The target is a bacterial transcriptional repressor of the LexA family.

Target sequence: MNLTFTERQGQFLAYIHQYSLVNGCTPAEADMQRFFQITPPSVHSMVLTLERRGFIRRVAGQARSITLAIAPESLPSLLRVQPTSGQT

Starting minibinder sequence: SNLSKKDRKLAESFLEGFDKVLKENGLDANNKKDVAKALKLLRENPAYDEPVDFFMEMYDKLYIEKYRHISDHKEITLLVVRYLKKEVAQ

Structure prediction before any mutation:
Amino acid sequence: MNLTFTERQGQFLAYIHQYSLVNGCTPAEADMQRFFQITPPSVHSMVLTLERRGFIRRVAGQARSITLAIAPESLPSLLRVQPTSGQT
Amino acid sequence: SNLSKKDRKLAESFLEGFDKVLKENGLDANNKKDVAKALKLLRENPAYDEPVDFFMEMYDKLYIEKYRHISDHKEITLLVVRYLKKEVAQ
Repeated sequence: MNLTFTERQGQFLAYIHQYSLVNGCTPAEADMQRFFQITPPSVHSMVLTLERRGFIRRVAGQARSITLAIAPESLPSLLRVQPTSGQT
Repeated sequence: SNLSKKDRKLAESFLEGFDKVLKENGLDANNKKDVAKALKLLRENPAYDEPVDFFMEMYDKLYIEKYRHISDHKEITLLVVRYLKKEVAQ
């Protein structure tokens, strides 16, 4: 498969997909900060890039509004798994 | 000099694209608002996706190591750009 996103972009997309499957809602930017262990500006930069590339859709200023705009079958395996709702 | 060969190439690519955006848009490299705008504009060019990813990785690293006391992300962005300029000049 000839994918146009970078390796890092692919990991963010895979996380968004997997988070949504597990939790029944899309991740907030804070969830991504915690999972990837990066700063808020870094998460926001990636979200803006993914939106501009057409890989996601979102509503600016609305939390948990990110949706995938590409087929889940084209996503890489998530290299790091840290579910935010997995407490028992 | 603290950058690997691969990281040096990414830093040089980032700086080349970043400086081009500053020039084309009449933005001041010493103004934190202009630097933040230039970064936003550079993110719109997919040819720079990897250089921008590298820049943000360096941003995160330097925030932890040096800039935790700074709350203004535009100021940190400017400082990280200056750090990379110094590193590639060595």

Every structure and outcome here is a model prediction, not an experimental result.

Round 1. As a variant of the starting design, our first template, D49P+D53E+D60N is predicted to be a much weaker binder. All three aspartates sit on helix 3: D49 pairs with target R53, D53 hydrogen-bonds to target T6, and D60 to target T39 and S42. The variant has no reliable bound structure. Lost charge and a helix-straining proline are plausible causes, but cannot be separated.

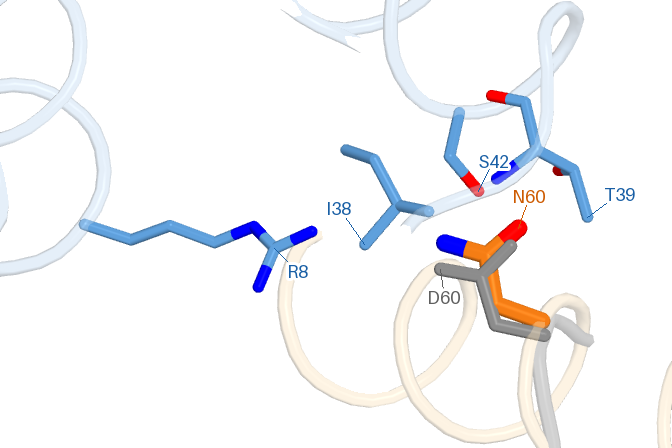
D60N overlaid on the earlier pose near target R8, T39 and S42, with the old side chain gray, the new one orange and target residues blue. Throughout, dashed lines are the polar contacts of just the one model drawn; the text goes by what most predictions agree on, which may be fewer bonds.

Round 2 is E16K+P46E. Predicted outcome: gain of affinity. Loop residue P46 only grazes target R53, whereas E46 lies against it and forms a salt bridge. Position 16, on helix 1, makes no lasting contact with either side chain. The new charge pair is the likelier cause, though it is not tested alone. Both edits enter the template.

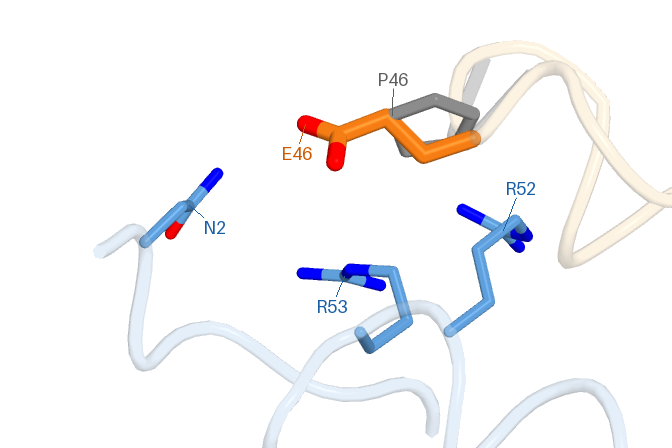
P46E with target N2, R52 and R53.

Round 3. Following R43G+E44D+I64R, the modelled complex shows improved binding. On helix 2, G43 gives up the arginine's contacts with target S45 and L48 but keeps the backbone hydrogen bond to target R52. D44 settles against that same R52, which E44 only brushed. On helix 3, R64 comes just within reach of target Q37, while binder M56 loses touch with target S45. A closer fit around R52 may explain the gain, and all three edits carry forward.

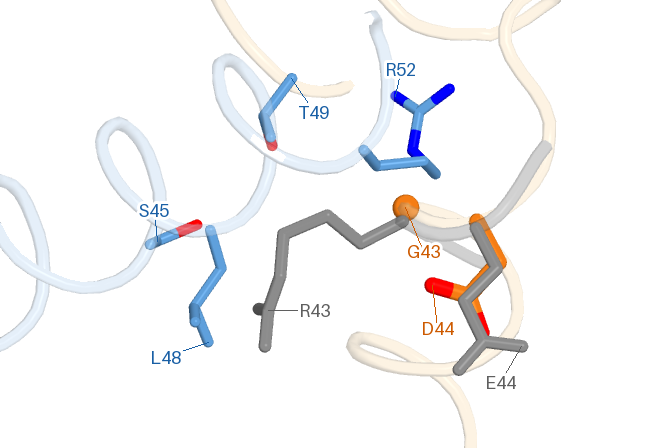
R43G and E44D with target S45, L48, T49 and R52.

Round 4. In silico, the affinity of E46L+D60N declines sharply relative to the template. No dependable pose emerges. Leucine cannot replace the salt bridge from E46 to target R53, and asparagine lacks the charge with which D60 now engages target R8. Either loss could be responsible.

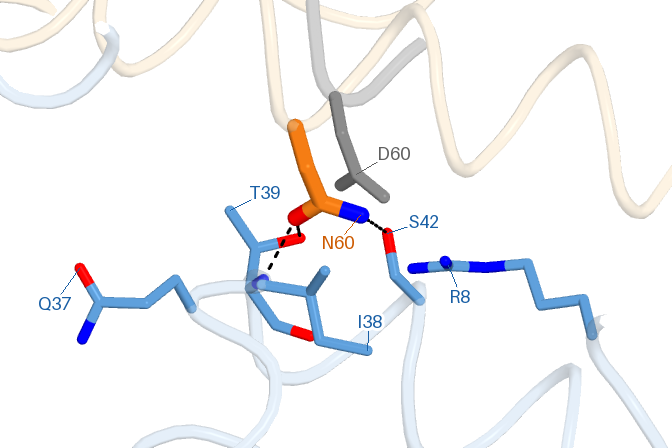
D60N with target R8, I38, T39 and S42.

Round 5. D49F is classed by prediction as strongly affinity-reducing. In the template, D49 hydrogen-bonds to target Q9 and bridges target R52 and R53. The variant cannot be placed with confidence, which suggests that a bulky, uncharged ring suits this polar, positive patch poorly.

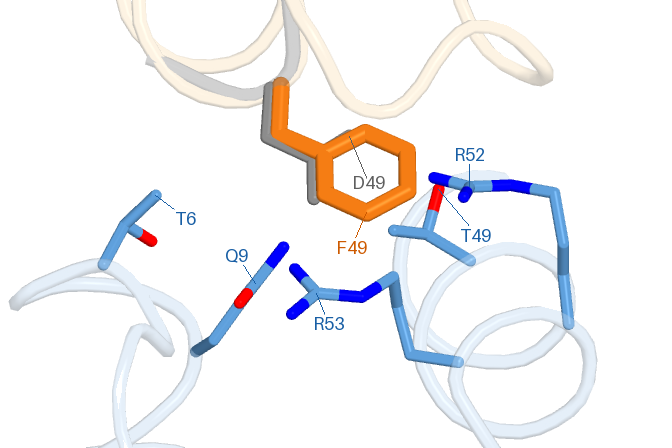
D49F overlaid on the earlier pose near target Q9, R52 and R53.

Round 6. Compared with the template, E46A+D60A+Y63R is expected to bind far more weakly. The alanines remove the carboxylates facing target R53 and R8, along with D60's hydrogen bonds. On helix 3, arginine replaces a ring resting on target T39. The binding mode becomes uncertain, plausibly because all three edits make the binder more positive against an arginine-rich surface.

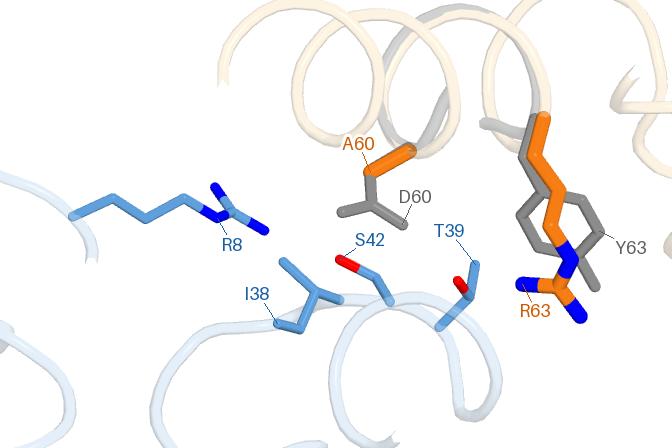
D60A and Y63R overlaid on the earlier pose near target R8, I38, T39 and S42.

Round 7 is G43Y+E46K+E57W. Predicted outcome: a large loss of affinity. Lysine puts a like charge where E46 meets target R53, tryptophan removes the helix 3 salt bridge from E57 to target R8, and tyrosine adds bulk where G43 approaches target R52. With no trustworthy pose, repulsion and crowding remain inferences.

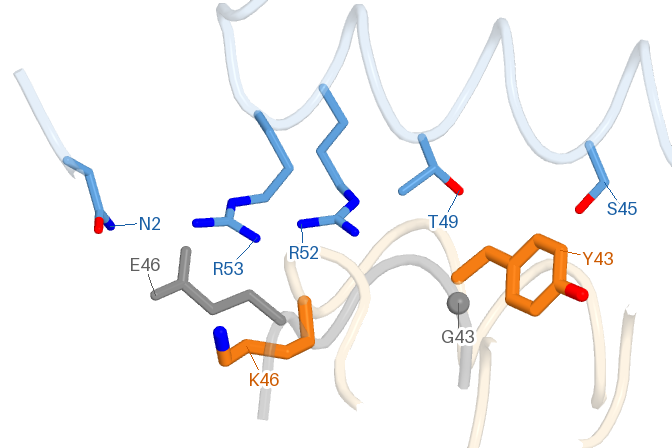
G43Y and E46K overlaid on the earlier pose near target S45, R52 and R53.

Round 8. Following D44P+D49E, the modelled complex shows severely impaired binding. P44 makes a backbone hydrogen bond to target R52. E49 still bridges target R52 and R53, but trades the bond to target Q9 for contact with T49. Elsewhere, binder E46 stops packing against target R53, D53 loses its bond to target T6, and E57 its bridge to target R8. The longer acid or the proline may shift the binder out of register.

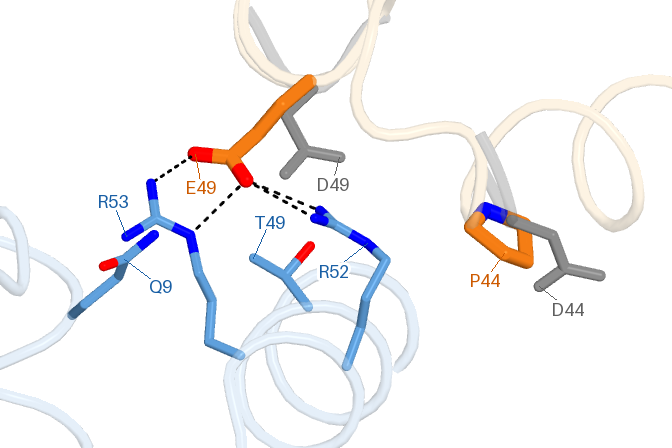
D49E and D44P near target Q9, T49, R52 and R53, with the old binder overlaid on the new pose.

Round 9. The computed affinity of D49E+E57N falls far below the template's, and no convincing complex forms. N57 cannot make a salt bridge with target R8, while E49 keeps its charge but adds a methylene. Length may matter at position 49, although this edit again has a companion.

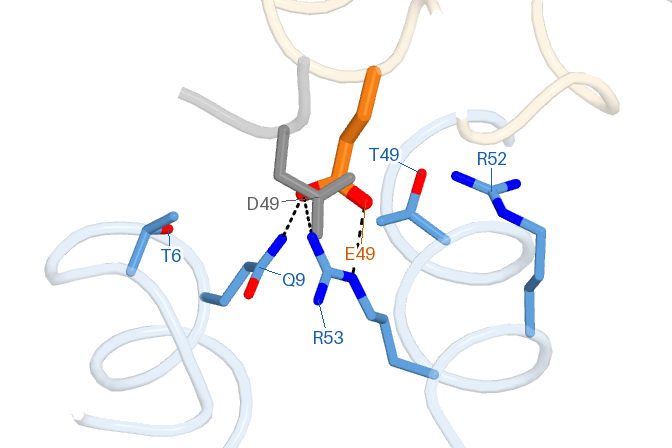
D49E with target Q9, T49, R52 and R53.

Round 10. Prediction classes D53K as strongly affinity-reducing. D53 hydrogen-bonds to target T6 and lies against both T6 and R8. The variant's placement is unresolved, but a long, positive side chain probably forfeits that bond and repels the arginine.

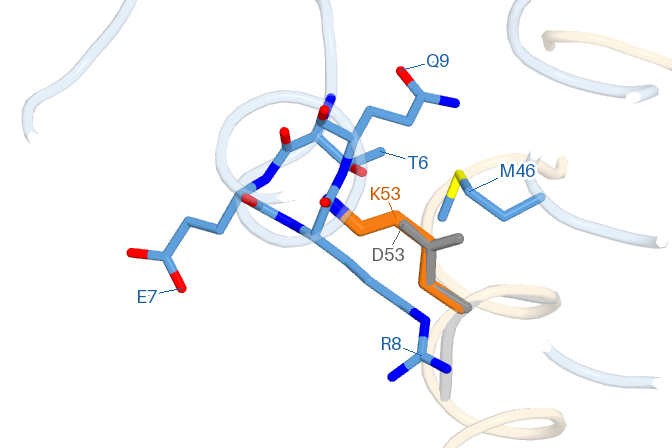
D53K overlaid on the earlier pose near target T6, R8 and Q9.

Round 11. As a variant of the template, M56L+D60E is a much weaker predicted binder. M56, on helix 3, rests on target S42, which also hydrogen-bonds with binder D60. Both edits look conservative, yet no reliable pose remains. Leucine's branching or glutamate's extra reach may disturb this shared site.

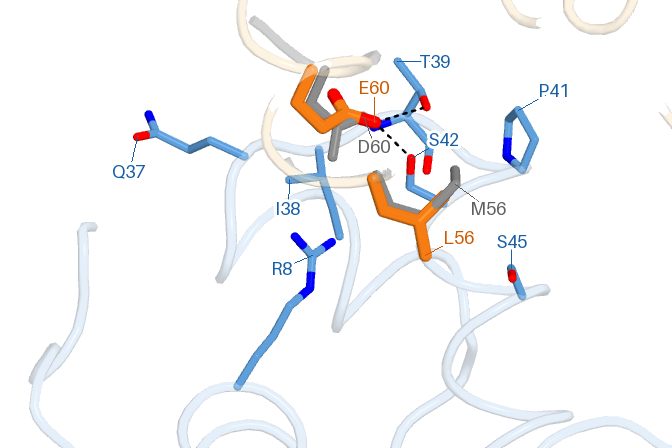
D60E and M56L with target R8, T39, P41 and S42.

Round 12 is E46Q+E57Y+Y63T. Predicted outcome: a large loss of affinity. Q46 stays against target R53 and gains a hydrogen bond to target T4, Y57 only skims target R8, and T63 keeps the contact with target T39. The salt bridges from positions 46 and 57 are both gone, and the neutral contacts apparently do not compensate.

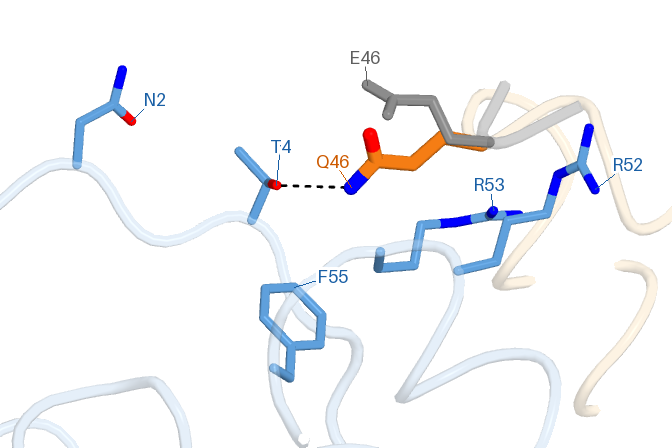
E46Q with target N2, T4, R52 and R53.

Round 13. Following M56W, the modelled complex shows greatly improved binding. The template's methionine contacts only target S42. Tryptophan spreads across P41, S42 and S45 on the target helix and hydrogen-bonds to S45. The indole seems well matched to these small residues, offering a broad face for packing and an NH that can pair with serine. W56 joins the template.

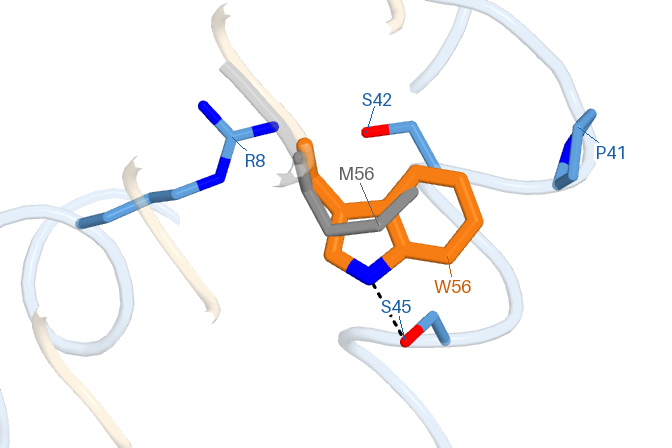
M56W with target R8, P41, S42 and S45.

Round 14. In silico, D53S lowers affinity steeply. Serine loses the hydrogen bond to target T6 and hardly reaches target R8, and binder E57 and D60 both lose their salt bridges to that arginine. D53 may therefore help hold R8 where the other acids can engage it.

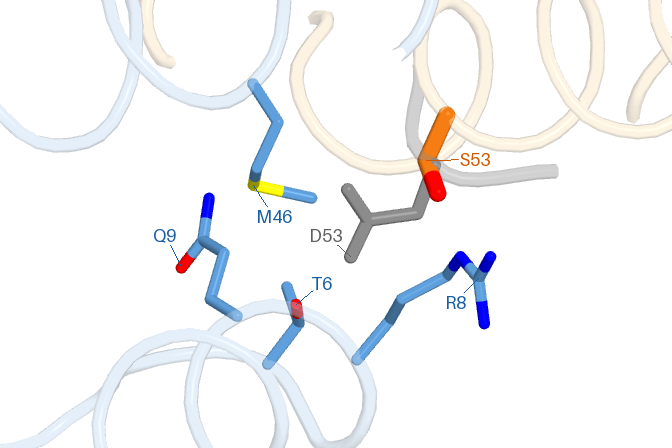
D53S with target T6, R8, Q9 and M46.

Round 15. G43Q+D60W is computed to be strongly affinity-reducing. By now G43 makes backbone hydrogen bonds to target R52 and R53, while D60 ties together target R8, I38, T39 and S42. The variant finds no well-defined pose. Tryptophan cannot reproduce the carboxylate's network and may not fit, though glutamine could also contribute.

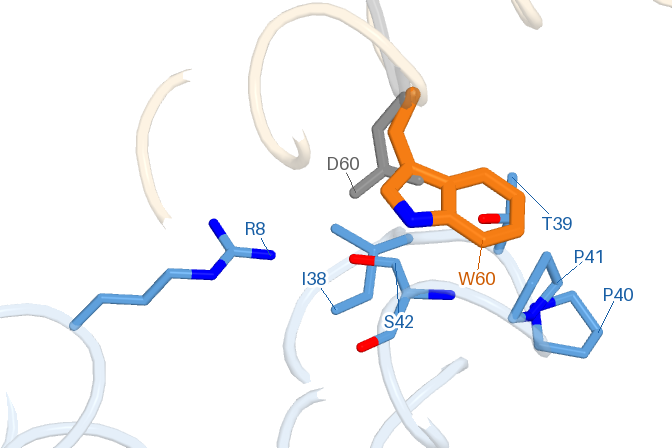
D60W overlaid on the earlier pose near target R8, I38, T39 and S42.

Round 16. D60Q is predicted to bind much more weakly than the template. Glutamine preserves the packing against target I38 and the hydrogen bonds to target T39 and S42, but the salt bridge to target R8 disappears. This single edit suggests that hydrogen bonding is not enough here: the charge, and perhaps the shorter reach, of aspartate matters.

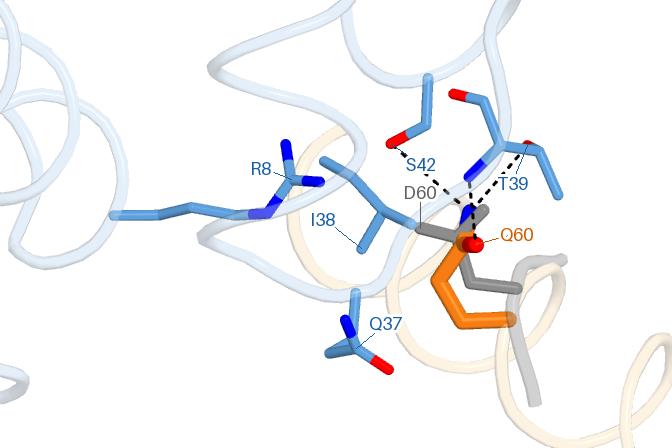
D60Q with target R8, I38, T39 and S42.

Round 17 is N31D+K40E+P51E. Predicted outcome: essentially no change in affinity. These positions, in a loop, helix 2 and helix 3 respectively, have no persistent target contact before or after. Extra negative charge seems to bring little without a partner, and the edits are not kept.

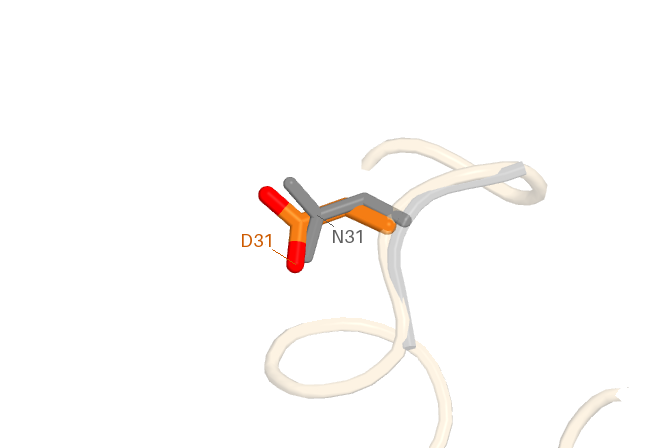
N31D, with no target residue close enough to be drawn.

Round 18. Following D49E+E50N, the modelled complex shows heavily impaired binding. E49 keeps the bond to target Q9 and the bridge to target R53, and also packs against R53, but binder G43 loses its backbone bond to that arginine. On helix 3, N50 only brushes target T6, where E50 made firm contact. These modest changes do not fully explain so large a drop.

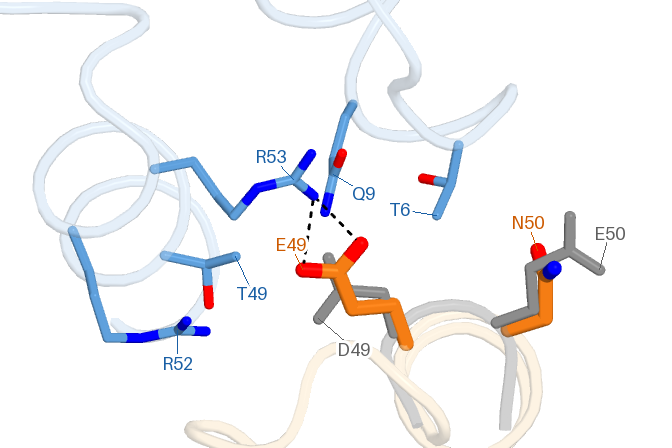
D49E and E50N with target T6, Q9, R52 and R53.

The best design is the template from round 13, which carries E16K+R43G+E44D+P46E+M56W+I64R. Its interface is confidently modelled, and it is predicted to bind far better than the start.

Final sequence: SNLSKKDRKLAESFLKGFDKVLKENGLDANNKKDVAKALKLLGDNEAYDEPVDFFWEMYDKLYREKYRHISDHKEITLLVVRYLKKEVAQ

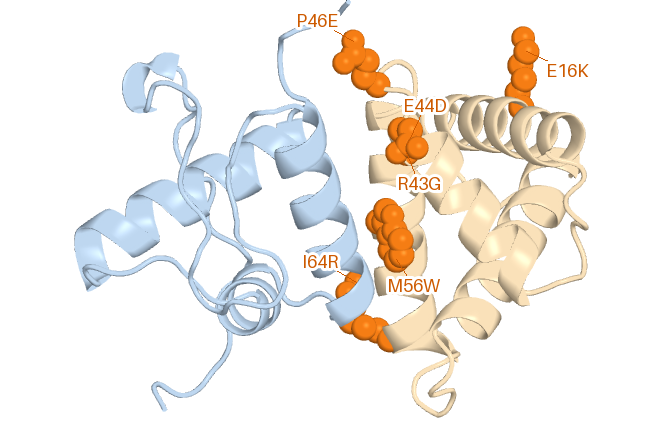
The whole final complex, with the target pale blue, the binder pale orange and side chains that differ from the start as orange spheres.

The predictions favor precisely placed acids facing the target's arginines. Binder D53, E57 and D60 surround target R8, with D53 also bonding to target T6 and D60 to target T39 and S42. Binder D44, E46 and D49 meet target R52 and R53, with D49 also bonding to target Q9 and G43 adding backbone hydrogen bonds. Single edits support aspartate at 49, 53 and 60, while the evidence for 43, 44, 46 and 57 comes only from combinations.

The clearest predicted gain is tryptophan at 56, covering target P41, S42 and S45. Nearby, the rings of binder Y59, Y63 and H73 line the patch formed by target T39 and P41, though none is tested alone. The predictions disfavor neutralizing or reversing the interface acids, and every variant that lengthens one of the three key aspartates to glutamate also fares much worse, always alongside other edits. Acids added away from the interface bring no predicted benefit.